Interviewer: The target is a DNA primase/polymerase bifunctional N-terminal domain-containing protein from Streptomyces, possibly just one domain of it: MTVSWAPRWMCSYSPEVRTVPAGRWWNAVRVPVALGAPALTALGDATGAVIKDGFGGIMYWLVPPGDGADWRMAGVQVLGAGCHVAVPPLRRTSGPGLYWRVPLSHDRYWTDTARLGAALTSAAQFPAPL

The starting design is a 64-residue minibinder: SLKNIVYKIFPIIHKIVLKIIKRILKRLGASEKKINKVRSKVSAILMNEFDKIIEKVEEIEKKQ

Predicted structure:
């Protein structure tokens, strides 16, 4: 079809949760929800696709392969080559459990790595005011 | 309801299983990447079993 960039390596068209290797075609930025939720708010419309693990309290951003490997932010883990991510079915966009907090789509799956880094850094240093 | 009980219990089980796996693999000297790979695979299995359980519970509750 028209989704040549993601479907096979992402396994997002599977009717079940599948483990997808990171590194070759994408990196995953893994953060706790306490950090990721304020970062998501800060990104607003600039965010790409986001997976949320509601059971584990974890959020994952999709970034290009190789990106973020040099980050040194507390609580933030960049999953690249050798790592794997449990990925929900494309249609699963609500919890409980594992779902697409921000849906994957044909024209929107990457988050700009620099903007994501800035949002996470700000969320870590300056928790949202009242 | 039976569905609400499963929703409350499953996250606890999921968390405990993944913590135990991490502790065992660390004690065996596994790399962070191997720990991540194993935990991700187990997490996917548990979430798929959760989906099957919820589907069955919903069938039971429809008959009541």
């Amino acid at each position: 079809m028209t989704v040549s960039w993601a479907p096979r390596w992402m396994c997002s068209y599977s009717p079940e949760v599948r483990t997808v290797p990171a590194g070759r075609w994408w990196n995953a930025v893994r953060v706790p929800v306490a950090l990721g939720a304020p970062a998501l708010t800060a990104l607003g419309d600039a965010t790409g696709a986001v997976i949320k693990d509601g059971f584990g309290g974890i959020m994952y951003w999709l970034v290009p392969p190789g990106d973020g490997a040099d980050w040194r932010m507390a609580g933030v883990q960049v999953l690249g080559a050798g790592c794997h991510v449990a990925v929900p079915p494309l249609r699963r966009t609500s919890g409980p459990g594992l779902y697409w907090r921000v849906p994957l789509s044909h024209d929107r799956y990457w988050t700009d790595t620099a903007r994501l880094g800035a949002a996470l850094t700000s969320a870590a240093q300056f928790p949202a005011p009242l | 309801s039976l569905k609400n009980i499963v929703y409350k219990i499953f996250p606890i089980i999921h968390k405990i299983v993944l913590k135990i796996i991490k502790r065992i693999l660390k004690r065996l000297g596994a790399s962070e990447k191997k720990i991540n790979k194993v935990r991700s695979k187990v997490s996917a299995i548990l979430m798929n079993e959760f989906d099957k359980i919820i589907e069955k519970v919903e069938e039971i509750e429809k008959k009541q």

Where do they meet?

Designer: The binder's first helix lies against target loop residues F55 and P96. Its second helix runs along the target's A81 to H84 stretch, past T19, V17 and E16, and reaches L98 and R92. Every structure here, and every gain, loss or lack of change, is a computed estimate rather than a measurement.

Interviewer: What happens with K to H at position 33 of the binder?

Designer: That variant is inferior by the score. K33, on the second helix, hydrogen bonds to the backbone of target A81 and rests against G82. With histidine, the model cannot place the binder reliably. Perhaps the shorter, stiffer side chain fails to reach that loop. The starting design remains the parent sequence.

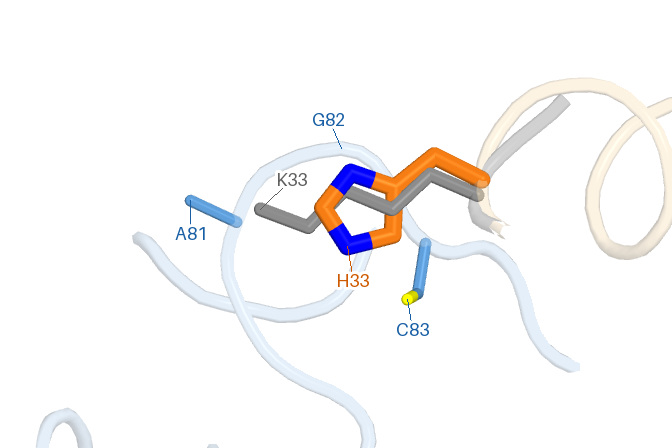
K to H at position 33 beside target A81, G82 and C83, with the old side chain gray, the new one orange and target residues blue, as in all close-ups. Only one of the repeated predictions is pictured each time, with dashes for its possible hydrogen bonds; the discussion ignores those that don't recur across predictions.

Interviewer: And R to I at position 39?

Designer: It is predicted to weaken binding. The binder's R39 sits near target R30, so removing a positive charge might look helpful, yet the isoleucine variant has no dependable docking arrangement. The contacts don't explain the loss, and the arginine stays.

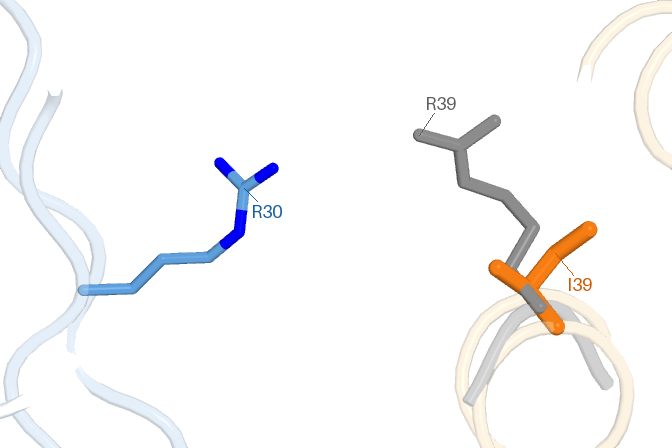
R to I at position 39, with target R30.

Interviewer: How does K to E at position 37 fare?

Designer: By the model, it is less likely to bind. The binder's K37 lies against target H84. Glutamate reverses the charge while keeping a fairly long side chain, and the placement becomes uncertain. Negative charge may be unwelcome near the backbone carbonyls there. The substitution is dropped.

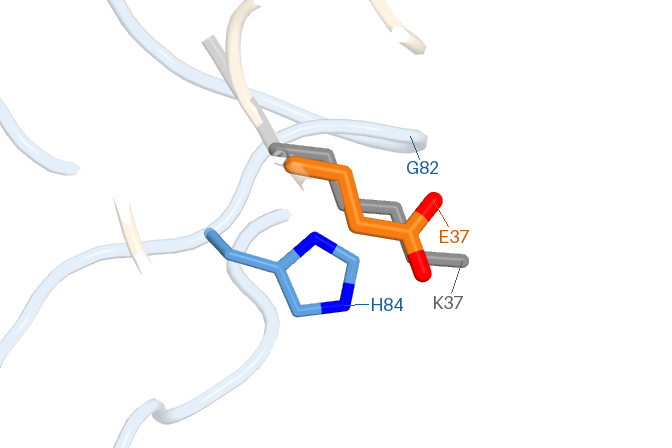
R to E charge aside, K to E at position 37 is shown with target G82 and H84.

Interviewer: What about R to V at position 39?

Designer: This is inferior to the parent sequence by the score. Like isoleucine, valine removes the like-charge pairing with target R30 but leaves no trustworthy model of the complex. Both are hydrophobic and branch close to the backbone, which may suit this helical position less than a long, polar arginine.

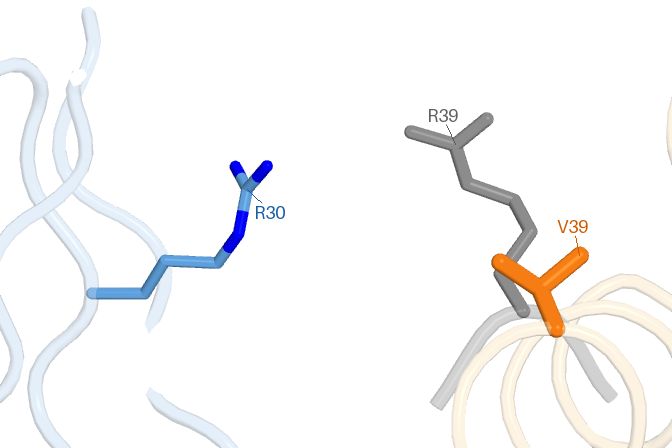
R to V at position 39, with target R30.

Interviewer: What does A to Y at position 44 do?

Designer: It is predicted to weaken binding greatly. The binder's A44, midway along the second helix, touches target V17. The tyrosine variant finds no convincing fit, probably because the helix passes too close to the target to admit an aromatic ring. Alanine stays.

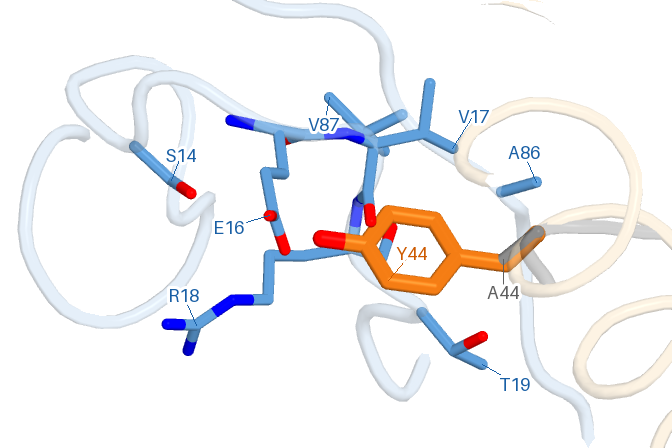
A to Y at position 44, laid onto the parent sequence's pose, with target residues including V17, T19 and A86.

Interviewer: And D to L at position 51?

Designer: That variant is far superior by the score. The binder's D51 forms a salt bridge with target R92, whereas leucine simply leans against that arginine. An exposed salt bridge can be worth little, since water competes for both charges. Leucine can cover the arginine's hydrocarbon portion and also favors a helix more than aspartate does. Either might contribute. This becomes the parent sequence.

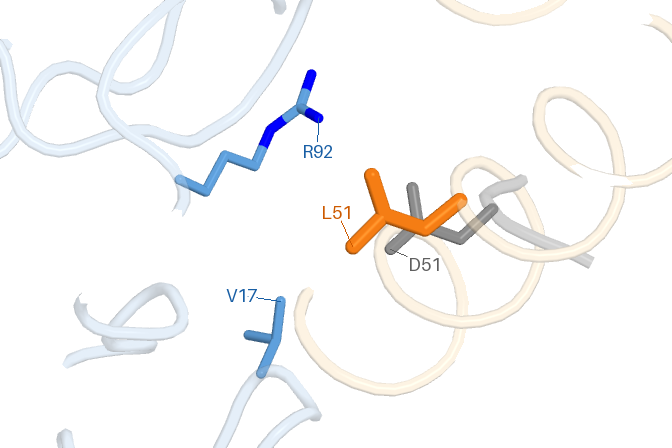
D to L at position 51, with target V17 and R92.

Interviewer: With L51 in place, what comes of F to D at position 50?

Designer: The model makes it much less likely to bind. The binder's F50 nestles against target F55 and P96, while aspartate only grazes F55. Binder Y7 and I54 pick up contacts with that patch, but H14 loses target F55, K33 loses G82 and N36 loses C83. Putting a charge in a hydrophobic cluster seems to disturb even the distant end of the interface. F50 is kept.

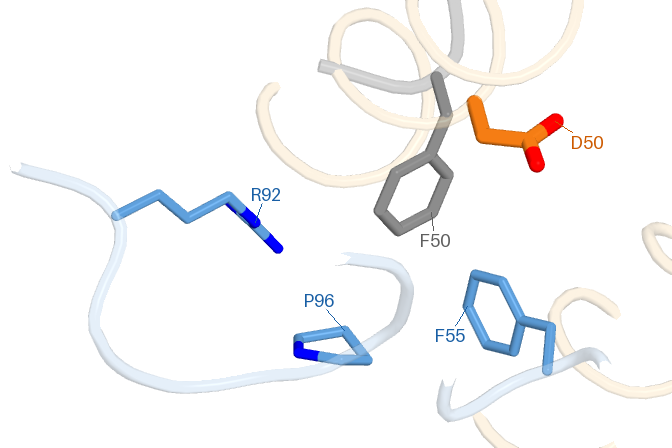
F to D at position 50, with target F55, R92 and P96.

Interviewer: What about P to K at position 11, on the first helix?

Designer: Predicted binding is essentially unchanged. Proline and lysine both contact target F55. Binder Y7 gains F55 and a hydrogen bond to the target's G54 backbone, and K3 reaches P96. Meanwhile, binder F10 loses F55, K41 loses T19 and A44 loses V17. The gains and losses appear to cancel, so proline stays.

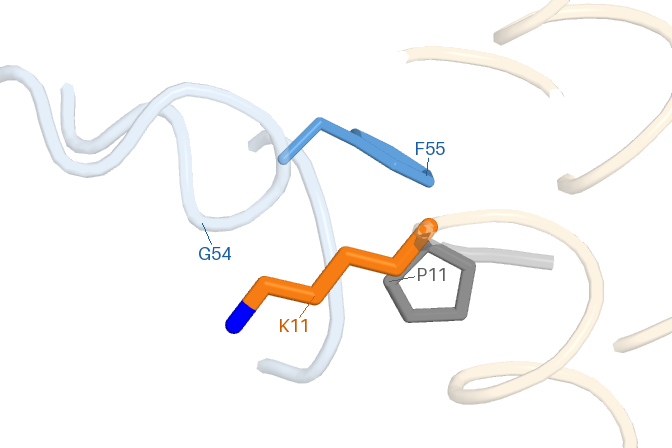
P to K at position 11, with target G54 and F55.

Interviewer: And K to H at position 41?

Designer: It comes out level by the score. The binder's K41 rests against target T19, and histidine keeps that contact while adding a hydrogen bond to it. That bond may merely replace one with water. The parent sequence keeps lysine.

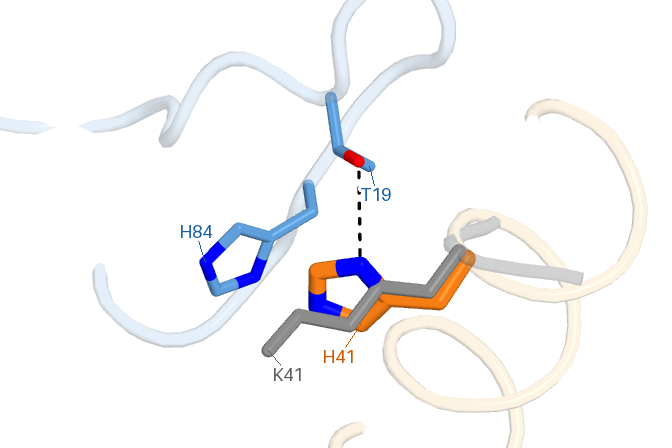
K to H at position 41, with target T19 and H84.

Interviewer: What follows from A to G at position 44?

Designer: A large weakening of binding is predicted. Glycine removes the methyl group that meets target V17, and the binder's position becomes unreliable. Glycine also tends to loosen helices. Taken with the tyrosine result, this suggests a snug spot that needs a small, helix-friendly side chain, so A44 remains.

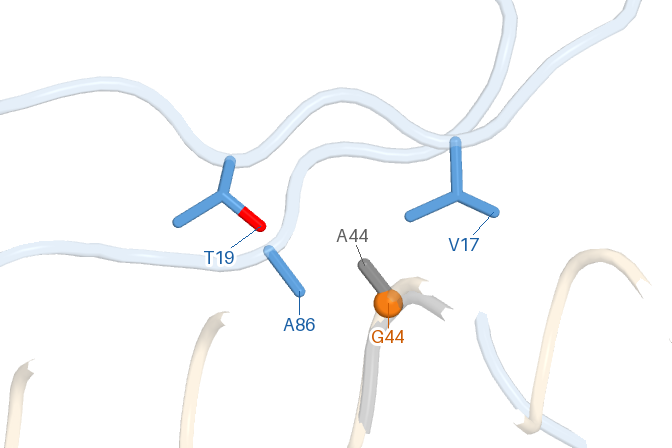
A to G at position 44, with target V17, T19 and A86.

Interviewer: How about N to D at position 36?

Designer: It is far inferior by the score. The binder's N36 lies against target C83 and hydrogen bonds to the H84 backbone. Aspartate has nearly the same shape, yet yields no credible complex. The likely problem is a negative charge pressed close to the target's backbone, where it would be costly to shed its water. The substitution is not kept.

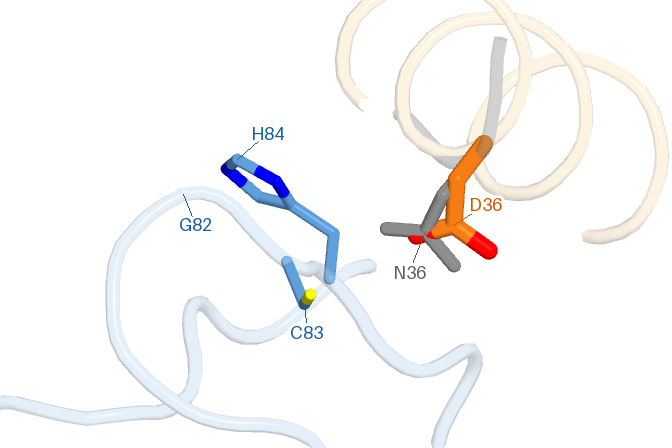
N to D at position 36, with target G82, C83 and H84.

Interviewer: And K to S at position 37?

Designer: This one is predicted to strengthen binding. Lysine only lies against target H84. Serine keeps that contact and hydrogen bonds to both H84 and the G82 backbone. Binder K33 also gains target C83, and K41 gains H84. A small, neutral hydroxyl seems to let the helix settle closer, which the longer, charged glutamate presumably cannot do. S37 joins L51 in the parent sequence.

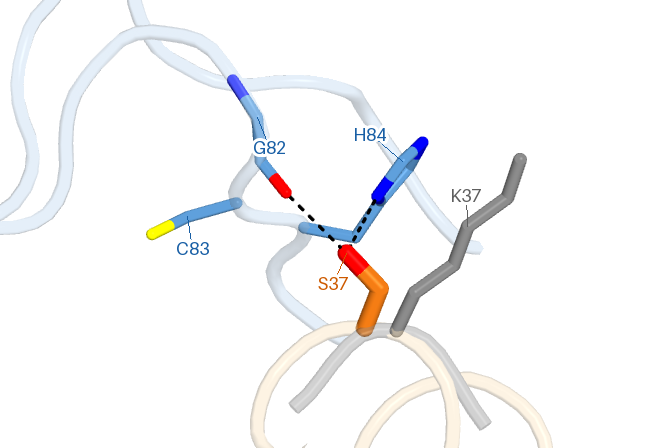
K to S at position 37, with target G82, C83 and H84.

Interviewer: On that new background, what does K to H at position 41 do?

Designer: Again, the score shows no real difference. Both side chains now touch target T19 and H84, and histidine once more adds a hydrogen bond to T19. An extra bond in a model need not mean a better design. Lysine is retained.

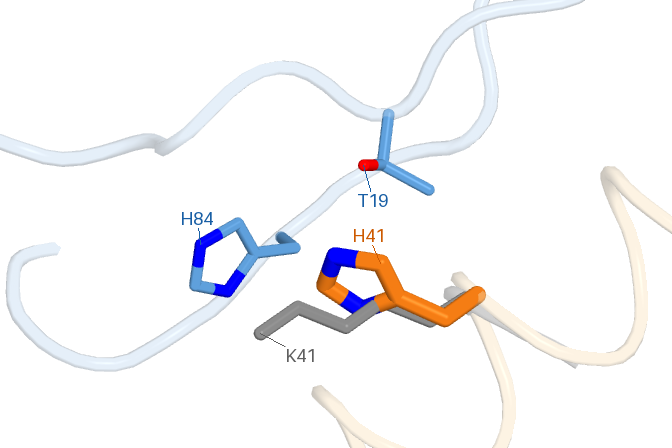
K to H at position 41, with target T19 and H84.

Interviewer: What about H to Y at position 14?

Designer: By the model, that variant is more likely to bind. The binder's H14, on the first helix, contacts target F55. Tyrosine preserves this and extends to target D53, touching it and forming a hydrogen bond. It plausibly suits the spot by offering a ring to the phenylalanine and a hydroxyl to the carboxylate. Y14 is carried forward.

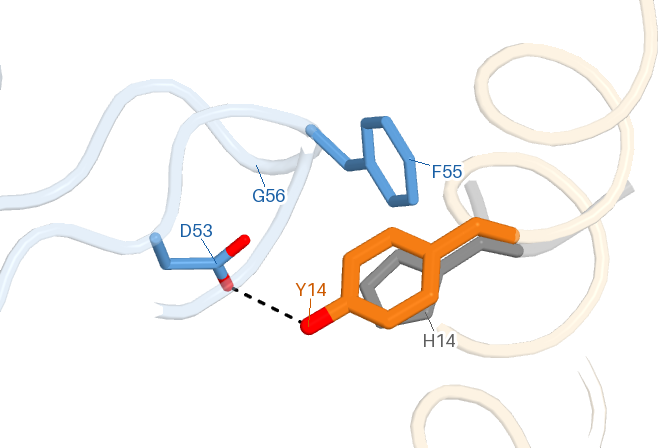
H to Y at position 14, with target D53, F55 and G56.

Interviewer: And Y to M at position 7?

Designer: It is predicted neither to strengthen nor to weaken binding appreciably. The binder's Y7 sits against target P96, and methionine touches both P96 and F55. A flexible hydrophobic chain apparently serves about as well as the ring. The parent sequence keeps tyrosine.

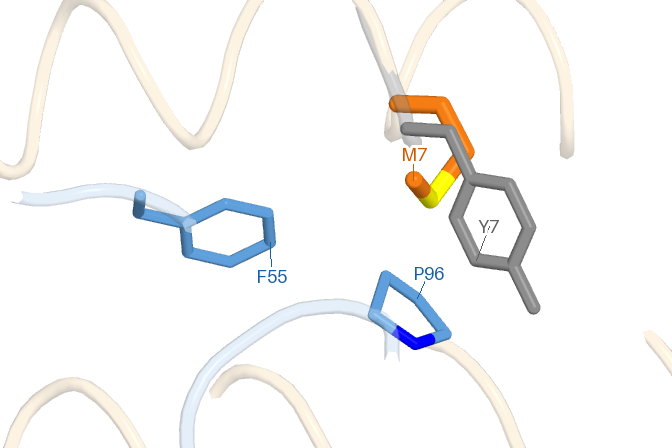
Y to M at position 7, with target F55 and P96.

Interviewer: How does S to V at position 40 turn out?

Designer: The score rates it inferior. The binder's S40 hydrogen bonds to the target's H84 backbone and touches H84 and V85. Valine spreads further, to T19 and A86, but cannot make that bond. Binder S37 also loses its hydrogen bonds to target G82 and H84, and K33 loses C83. The extra bulk probably nudges the helix away from its polar partners, so serine stays.

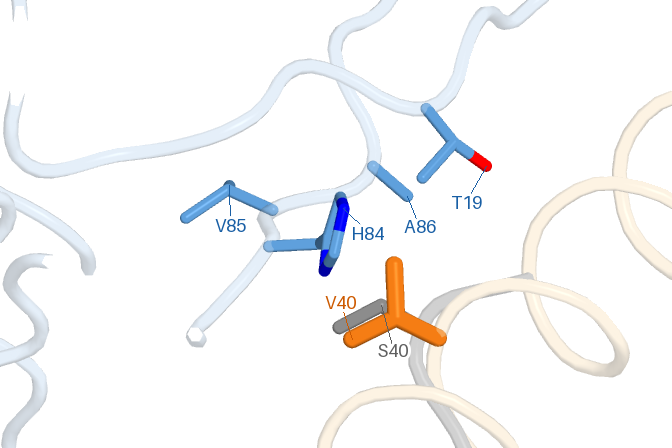
S to V at position 40, with target T19, H84, V85 and A86.

Interviewer: And N to V at position 36?

Designer: It is about as likely to bind as the parent sequence, by the model. Valine gives up asparagine's contact with target C83 and its bond to the H84 backbone, and meets L79 instead. Binder S37 now bonds to that backbone, and R39 forms a salt bridge with target D53. So asparagine is replaceable, which supports charge as the trouble with aspartate. N36 is retained.

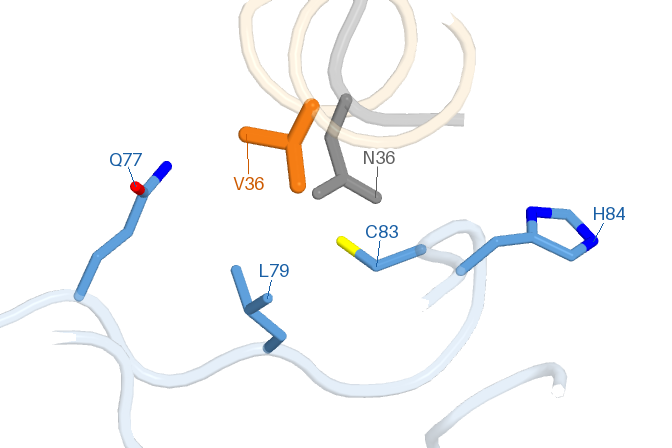
N to V at position 36, with target Q77, L79, C83 and H84.

Interviewer: Which design is best overall?

Designer: The one combining D to L at position 51, K to S at position 37 and H to Y at position 14. It is far superior to the start by the score, and its interface is predicted with confidence. L51 shows no clear contact with target R92 in this final model, so its benefit may owe more to removing aspartate or steadying the helix.

Its sequence is: SLKNIVYKIFPIIYKIVLKIIKRILKRLGASEKKINSVRSKVSAILMNEFLKIIEKVEEIEKKQ

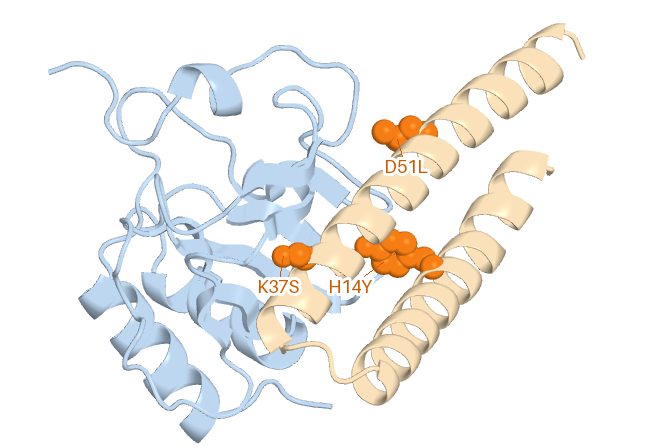
The whole final complex, with the target pale blue, the binder pale orange and side chains that differ from the start as orange spheres.

Interviewer: So what does this target want from a binder?

Designer: The predictions favor hydrophobic cover for target F55 and P96, supplied by binder F50 with Y7, F10, P11 and M47. They favor tyrosine at position 14, spanning target F55 and D53, and leucine over aspartate at 51. Along target A81 to H84, they favor hydrogen bonding from a long lysine at binder position 33 and small serines at 37 and 40. Beside target V17, they favor alanine at 44, with N48 bonding to the target's backbone.

Binder positions 7, 11 and 41 tolerate the alternatives tried, and 36 accepts valine. The changes to avoid, by these predictions, are negative charge at 36, 37 or 50, histidine at 33, valine at 40, a large ring or glycine at 44, and isoleucine or valine in place of R39.